The target was a BMC domain-containing protein from the Terrabacteria group: MKPQQHALGMIETKGVAGLVAAADAAAKTADVRVTLYEKADAGLVTIYVLGEVAAVKASVDAGGEAARQVGQLLATHVIPRPDASLWNMLEKLMPPE

The starting binder was a nanobody of 123 residues: QVQLQESGGGLVQAGGSLRLSCAASGRDIILYSIGWFRQAPGKEREFVTAINAVRGSTNYADSVKGRFTISRDNAKNTAYLQMNSLKPEDTAVYYCAGSRLLEPNSEREWPYWGQGTQVTVSS

Folding the sequences together gives this model.
Amino acid sequence: MKPQQHALGMIETKGVAGLVAAADAAAKTADVRVTLYEKADAGLVTIYVLGEVAAVKASVDAGGEAARQVGQLLATHVIPRPDASLWNMLEKLMPPE
Amino acid sequence: QVQLQESGGGLVQAGGSLRLSCAASGRDIILYSIGWFRQAPGKEREFVTAINAVRGSTNYADSVKGRFTISRDNAKNTAYLQMNSLKPEDTAVYYCAGSRLLEPNSEREWPYWGQGTQVTVSS
Repeated sequence: MKPQQHALGMIETKGVAGLVAAADAAAKTADVRVTLYEKADAGLVTIYVLGEVAAVKASVDAGGEAARQVGQLLATHVIPRPDASLWNMLEKLMPPE
Repeated sequence: QVQLQESGGGLVQAGGSLRLSCAASGRDIILYSIGWFRQAPGKEREFVTAINAVRGSTNYADSVKGRFTISRDNAKNTAYLQMNSLKPEDTAVYYCAGSRLLEPNSEREWPYWGQGTQVTVSS
């Protein structure tokens, strides 16, 4: 099961180049699921990274660094134990295991 | 939400070629994994091929490997399925599907679907 230990990582970039670099690095760094979300305006894109907290932290660190090198990194964040309401919002982004 | 529209289906003789298009609207296609599935009459829908979001790595069902090629053109916001050396068993409705997951693993992980385009391969 995944219930107790899924952390949520977020990497926000401006522009597709940063997103591509961040998503690639995050996916390669640890055993995580990566999903992409684009806001309709301003060209802001967000990567959500899910997995065990240590894996998510490592992936977000690597993805953020990659995004800085290629594009405009705006923010990174890791929520080790997201509230249940966040999981409801994110269910469409992440399939069941 | 991304919207997908297939085109390019039709009737073709065995050994021939056909190129399907999957035009994306509403969102940038590079942010989505794009897959092709097909369903022949009386059969369950099956995976054909996919191109993953971002990196564009590809994978193919064994039945089409070497004959089919998936690609995308980010400037046209369109993915393509080039089908060569077509066989009567390739006859099916072909569906384009999309996912926000970087590497979708199963049919359930593809929430966005086009309406399908018919491909008929005659002997």

Numbering runs sequentially along each chain, with no antibody scheme applied. The site on the target took in a helical stretch from V16 to K28, the strand from R33 to E38 with nearby V45 and L50, and the tail from L93 to E97. Every structure and every verdict on binding here was computed, and none was measured. The starting nanobody, which could not be placed reliably on the target, served as the first running best.

## Step 1: R27->S + D28->Y

These edits removed two charges from CDR1, where neither residue had contacts we could assign. Modeling suggested that the binder lost affinity. The variant had no dependable placement either, so there was no structural explanation to offer, and the start remained the running best.

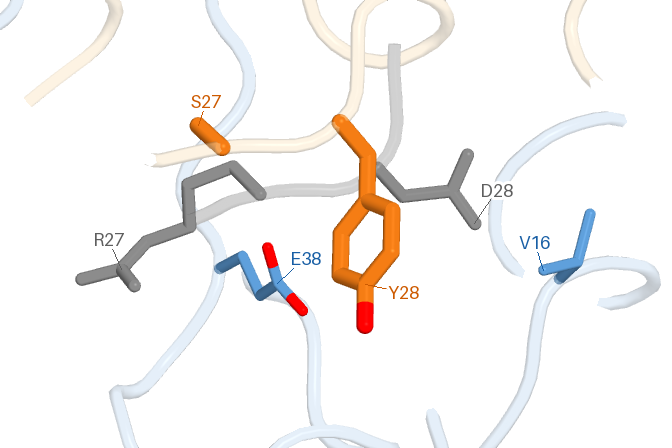
R27->S + D28->Y near target V16 and E38, with old side chains in gray, new ones in orange and target residues in blue. Each close-up shows one of several predicted models, with close polar atoms joined by dashes; some don't hold up in repeat predictions, and the text doesn't count them.

## Step 2: D28->R

This edit reversed the charge at CDR1 position 28, whose aspartate had no known partner. With the arginine introduced, the prediction was tighter binding. The nanobody now settled into a credible position, with R28 forming a salt bridge to target E38. Putting a long cation where an acid might have repelled that glutamate probably helped anchor the loop. This became the running best.

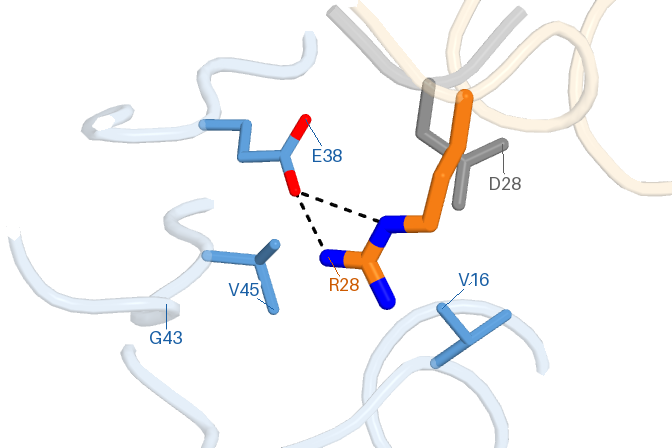
D28->R with target V16, E38, G43 and V45.

## Step 3: R55->Y

In CDR2, R55 rested against target D24 and formed a salt bridge with it, while sitting close to the like charge of target K28. The computed call for tyrosine was that binding went down. The complex no longer had a trustworthy arrangement. Pairing with D24 was presumably worth more than any relief from K28, and the arginine stayed.

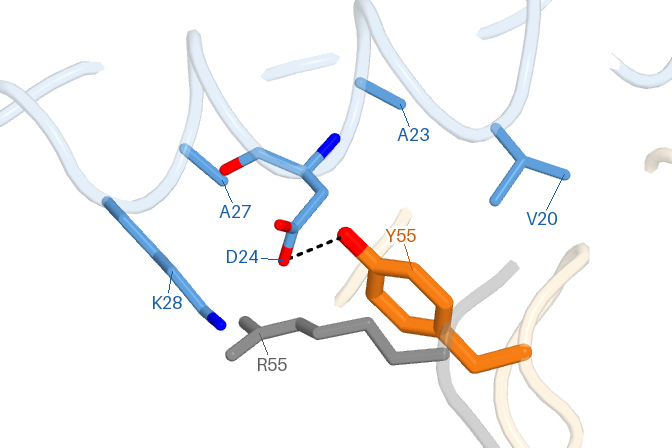
R55->Y with target V20, A23, D24, A27 and K28.

## Step 4: R28->G

Glycine took away the CDR1 side chain that paired with target E38. In this binder, the edit reduced predicted binding. Placement became uncertain again, as it had been with aspartate, which supported the idea that the salt bridge helped hold the nanobody in position. R28 was retained.

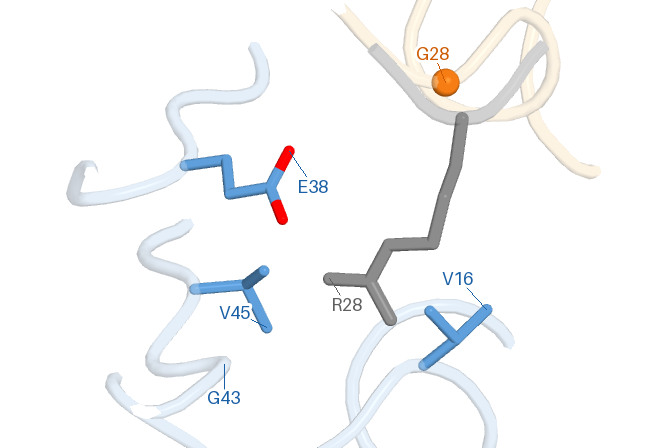
R28->G with target V16, E38, G43 and V45.

## Step 5: L101->Y + Y112->F

Both edits fell in CDR3. L101 only grazed target R33, V34, T35 and M94, and Y112 had no consistent contact. The pair was predicted to enhance affinity. Y101 lay against target R33 and T35, and F112 against target P96, although binder R100 lost a backbone hydrogen bond to target T35. Aromatic rings suit the flat surfaces of arginine and proline, but this step could not divide the credit. Both edits entered the running best.

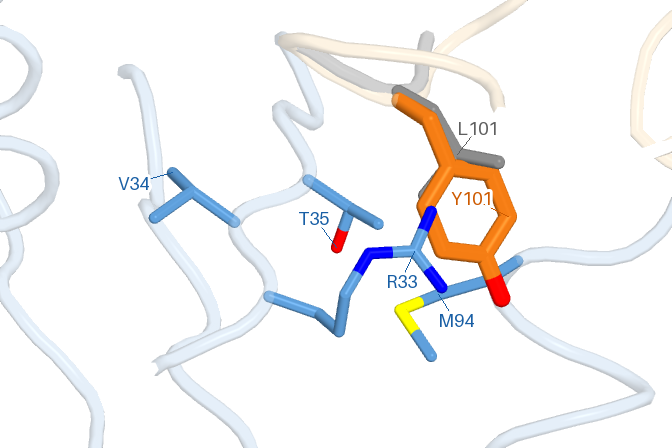
L101->Y with target R33, V34, T35 and M94.

## Step 6: R28->Y

Here an aromatic ring replaced the arginine bridging to target E38. The model suggested that the binder lost affinity. Y28 leaned on target V16, and binder L102 picked up contact with target L36, but the salt bridge was gone. The extra nonpolar contact apparently did not make up for it, so R28 stayed.

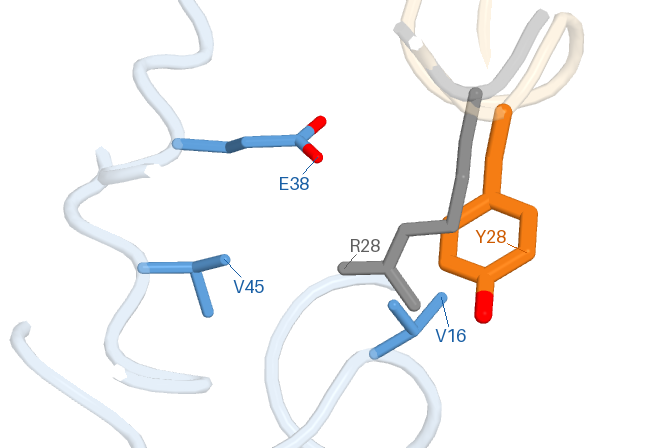
R28->Y with target V16, E38 and V45.

## Step 7: L102->F

L102 in CDR3 made a backbone-to-backbone hydrogen bond with target V34 and also touched it through its side chain. With phenylalanine, the expected result was much looser binding. F102 kept both interactions and reached target A23 as well, so the contacts alone did not explain the drop. The rigid ring may have been too bulky for the space between helix and strand. The edit was discarded.

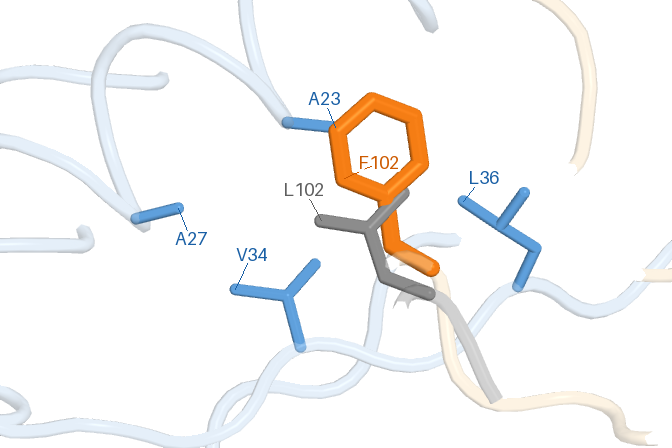
L102->F with target A23, A27, V34 and L36.

## Step 8: L102->I

The same leucine, hydrogen bonded to and nestled against target V34, was exchanged for its isomer. Predicted binding went up. I102 preserved the backbone bond and touched both V34 and L36 of the target. Elsewhere, binder R108 gained contact with target E97, and binder R55 shifted its packing from target D24 to K28. Isoleucine favors an extended backbone, and its shape probably fitted this strand better. It joined the running best.

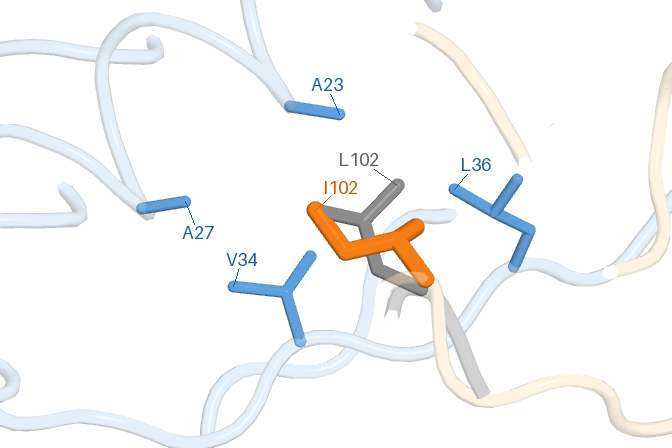
L102->I with target A23, A27, V34 and L36.

## Step 9: Y101->N

The ring of binder Y101, lying across target R33 and T35, gave way to a small amide. In the model, this sharply reduced binding. N101 only brushed target R33, V34 and T35, suggesting that the position needed a broader side chain to cover the strand. Tyrosine was kept.

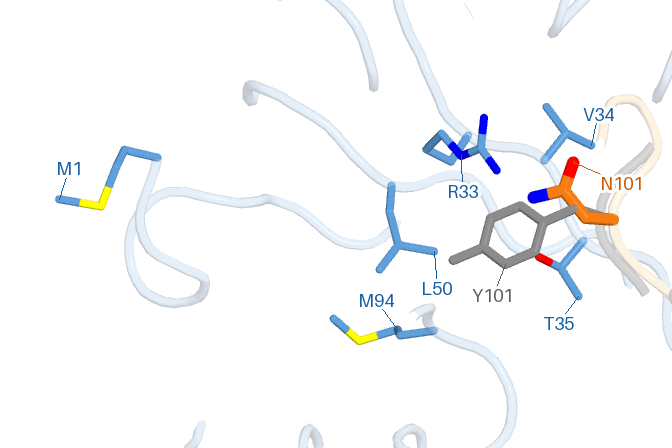
Y101->N with target M1, R33, V34, T35, L50 and M94.

## Step 10: R108->Y + E109->T

In CDR3, R108 lay against target E97 and E109 formed a salt bridge with target R33. Together, the edits were predicted to be strongly affinity-reducing. The variant could not be positioned with confidence. Losing two charges that complemented the target was a plausible cause, though either edit might have dominated. Neither was carried forward.

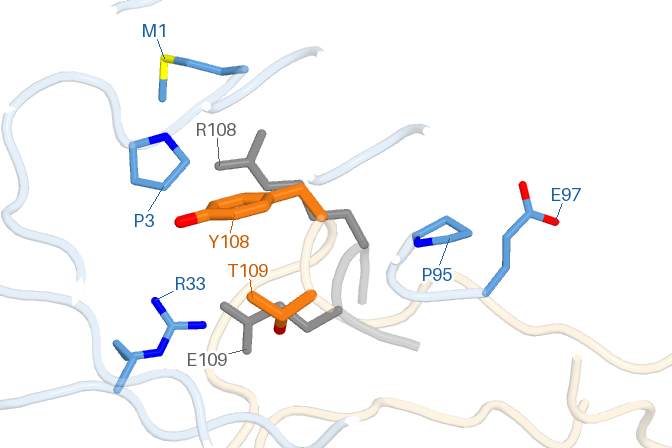
R108->Y + E109->T with target M1, P3, R33, P95 and E97.

## Step 11: I102->V

This edit trimmed one carbon from the isoleucine that touched target V34 and L36 and bonded to the V34 backbone. Modeling indicated a loss of affinity. V102 kept the same partners, while binder P111 lost contact with target P95. Since valine also favors strands, backbone preference could not be the whole story, and isoleucine probably filled the space more completely. I102 stayed.

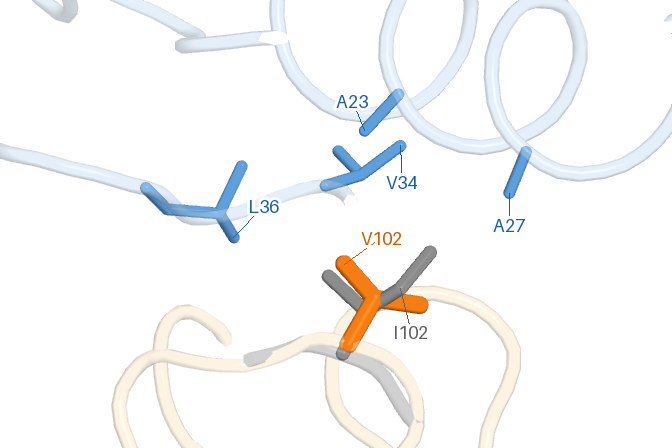
I102->V with target A23, A27, V34 and L36.

## Step 12: A53->V

A53 in CDR2 made only glancing contact with target L36. On introducing valine, we saw far weaker binding in the prediction. No reliable complex emerged, so the cause was uncertain. There may have been too little room for a branched side chain, either against the target or within the nanobody's own loops. Alanine was retained.

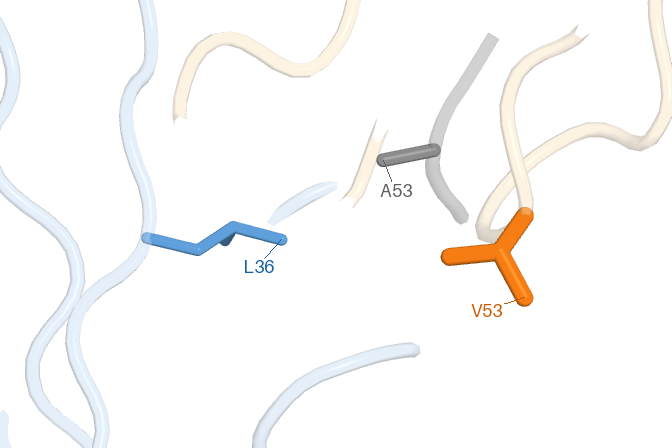
A53->V beside target L36, with the variant superimposed on the earlier design's pose.

## Step 13: E109->Q

Glutamine kept the shape of the glutamate that paired with target R33 but removed its charge. The modeled call was that binding fell. Q109 hydrogen bonded to target R33 and the P95 backbone. Binder Y101 gained packing and a hydrogen bond at P95, and binder R28 reached target V16, while binder R108 and P111 lost their packing against target E97 and P95, respectively. The neutral bonds seemed a poor substitute for the salt bridge, and E109 stayed.

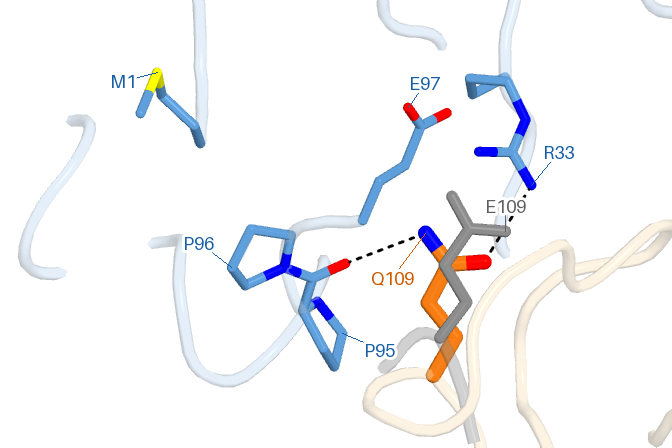
E109->Q with target M1, R33, P95, P96 and E97.

## Step 14: R28->P + P111->G

R28 in CDR1 was paired with target E38, and P111 in CDR3 rested on target P95. The two edits lowered predicted binding. P28 scarcely reached E38 and G111 made no lasting contact, although neighboring binder R27 took over the salt bridge to E38. That substitute did not rescue the design. Lost proline packing or altered loop geometry could have been responsible, and both edits were dropped.

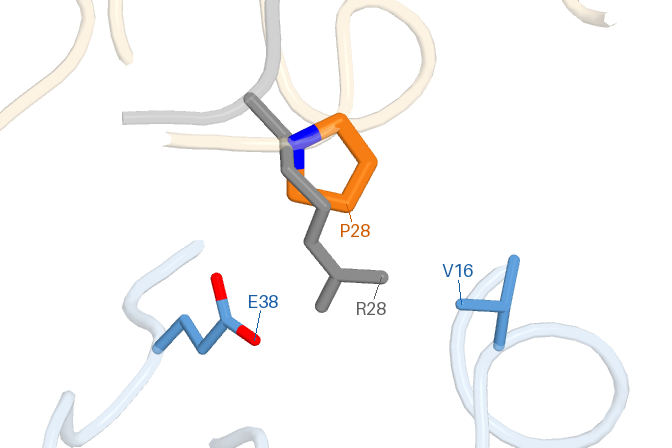
R28->P with target V16 and E38.

## Step 15: E109->Y

This time an aromatic ring replaced the acid bridging to target R33. The edit was computed to weaken affinity severely, and the model no longer settled on a placement. Tyrosine removed the charge, as glutamine had, but also added bulk, which might account for the larger penalty. The running best was unchanged.

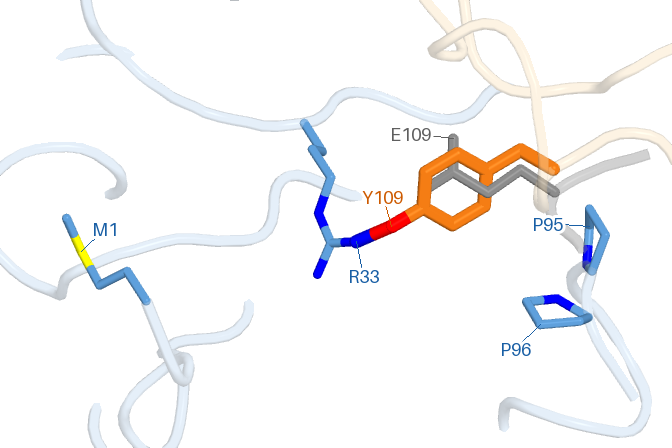
E109->Y with target M1, R33, P95 and P96.

## Step 16: N105->R

N105 in CDR3 made only faint contact with target R33. Modeling suggested that with arginine the binder gained affinity. R105 lay against R33 despite their like charges, and binder Y101 gained contact with target P95. Arginines can stack through their flat guanidinium groups, and binder E109, already paired with R33, may have softened the repulsion. That explanation was tentative, but the variant became the running best.

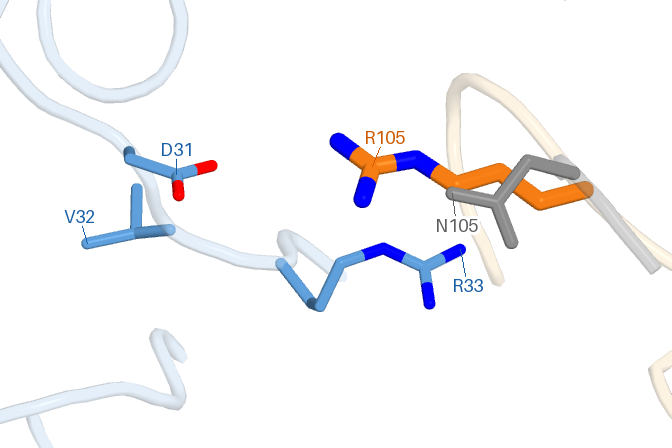
N105->R with target D31, V32 and R33.

## Step 17: Y101->L

This edit restored the original leucine where Y101 now touched target R33, T35 and P95. The prediction was much looser binding. L101 reached the same partners, but binder R100 lost its hydrogen bond to the backbone of target L93, and binder P111 came away from target P95. The ring probably helped brace CDR3 against the target's tail. This single edit showed that tyrosine mattered in the model in its own right, and it was kept.

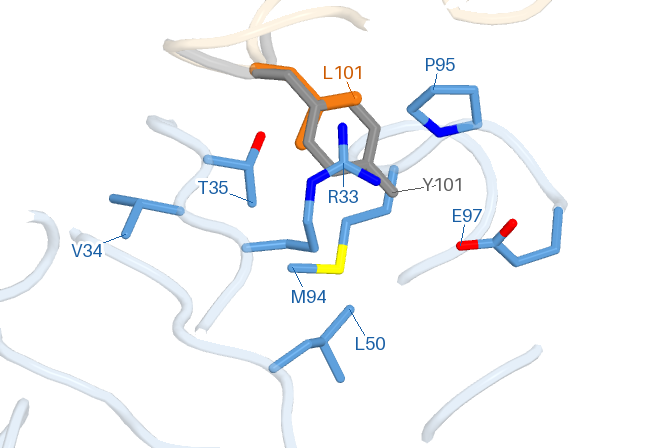
Y101->L with target R33, V34, T35, L50, M94, P95 and E97.

## Step 18: R55->G

Binder R55 formed a salt bridge with target D24 and lay alongside the similarly charged K28. With glycine, computed binding went down. G55 had no persistent contact, and binder R100 lost its hydrogen bond to the target L93 backbone. As with tyrosine, giving up the D24 pairing seemed to cost more than avoiding K28 saved, so R55 stayed.

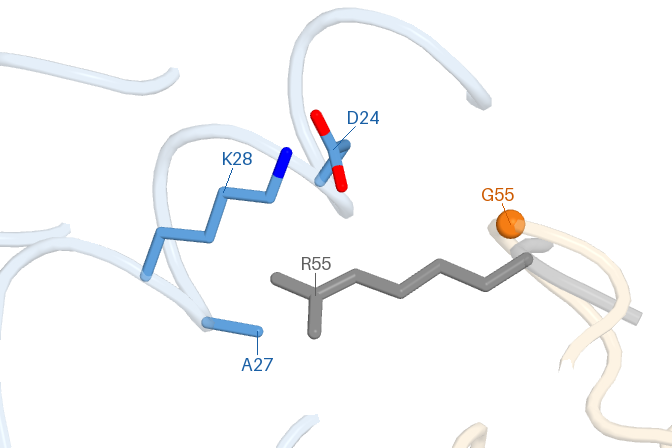
R55->G with target D24, A27 and K28.

## The best design

The best design overall came from step 16 and carried D28->R + L101->Y + L102->I + N105->R + Y112->F. It was predicted to bind far better than the start, with moderate confidence in the modeled interface.

Its sequence was: QVQLQESGGGLVQAGGSLRLSCAASGRRIILYSIGWFRQAPGKEREFVTAINAVRGSTNYADSVKGRFTISRDNAKNTAYLQMNSLKPEDTAVYYCAGSRYIEPRSEREWPFWGQGTQVTVSS

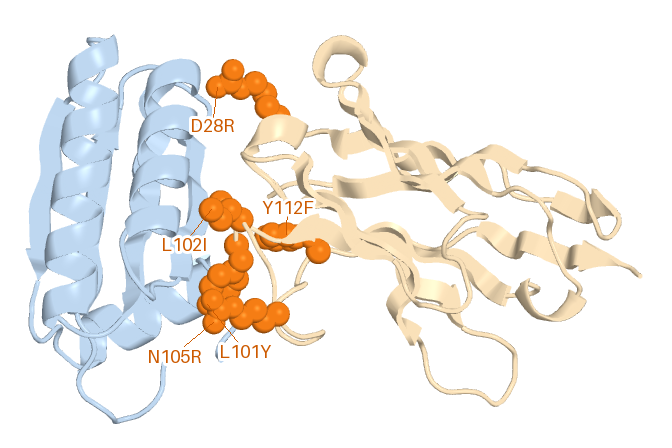
The whole final complex, with the target in pale blue, the binder in pale orange and side chains that differ from the start as orange spheres.

## What the predictions favor

The core of the modeled interface was CDR3 running along the target strand, with backbone hydrogen bonds from binder R100, I102 and E103 to target L36, V34 and R33, respectively. The predictions favored tyrosine at binder position 101, covering target R33, T35 and P95, and isoleucine at 102, against target V34 and L36. Binder R108 and P111 met the target's tail, while binder L31 and V54 rested on its helix, though none of these was edited alone. Likewise, F112 had no separately established benefit.

Around that core, the predictions favored complementary charges: arginine at binder 28 for target E38, arginine at 55 for target D24, and glutamate at 109 for target R33. Arginine at 105 was also preferred to asparagine, so a nearby like charge was not in itself grounds for rejection.

The changes to avoid, on these predictions, were trading those salt bridges for neutral contacts, shrinking the side chain at 101, enlarging A53 to valine, and going either bulkier or smaller than isoleucine at 102.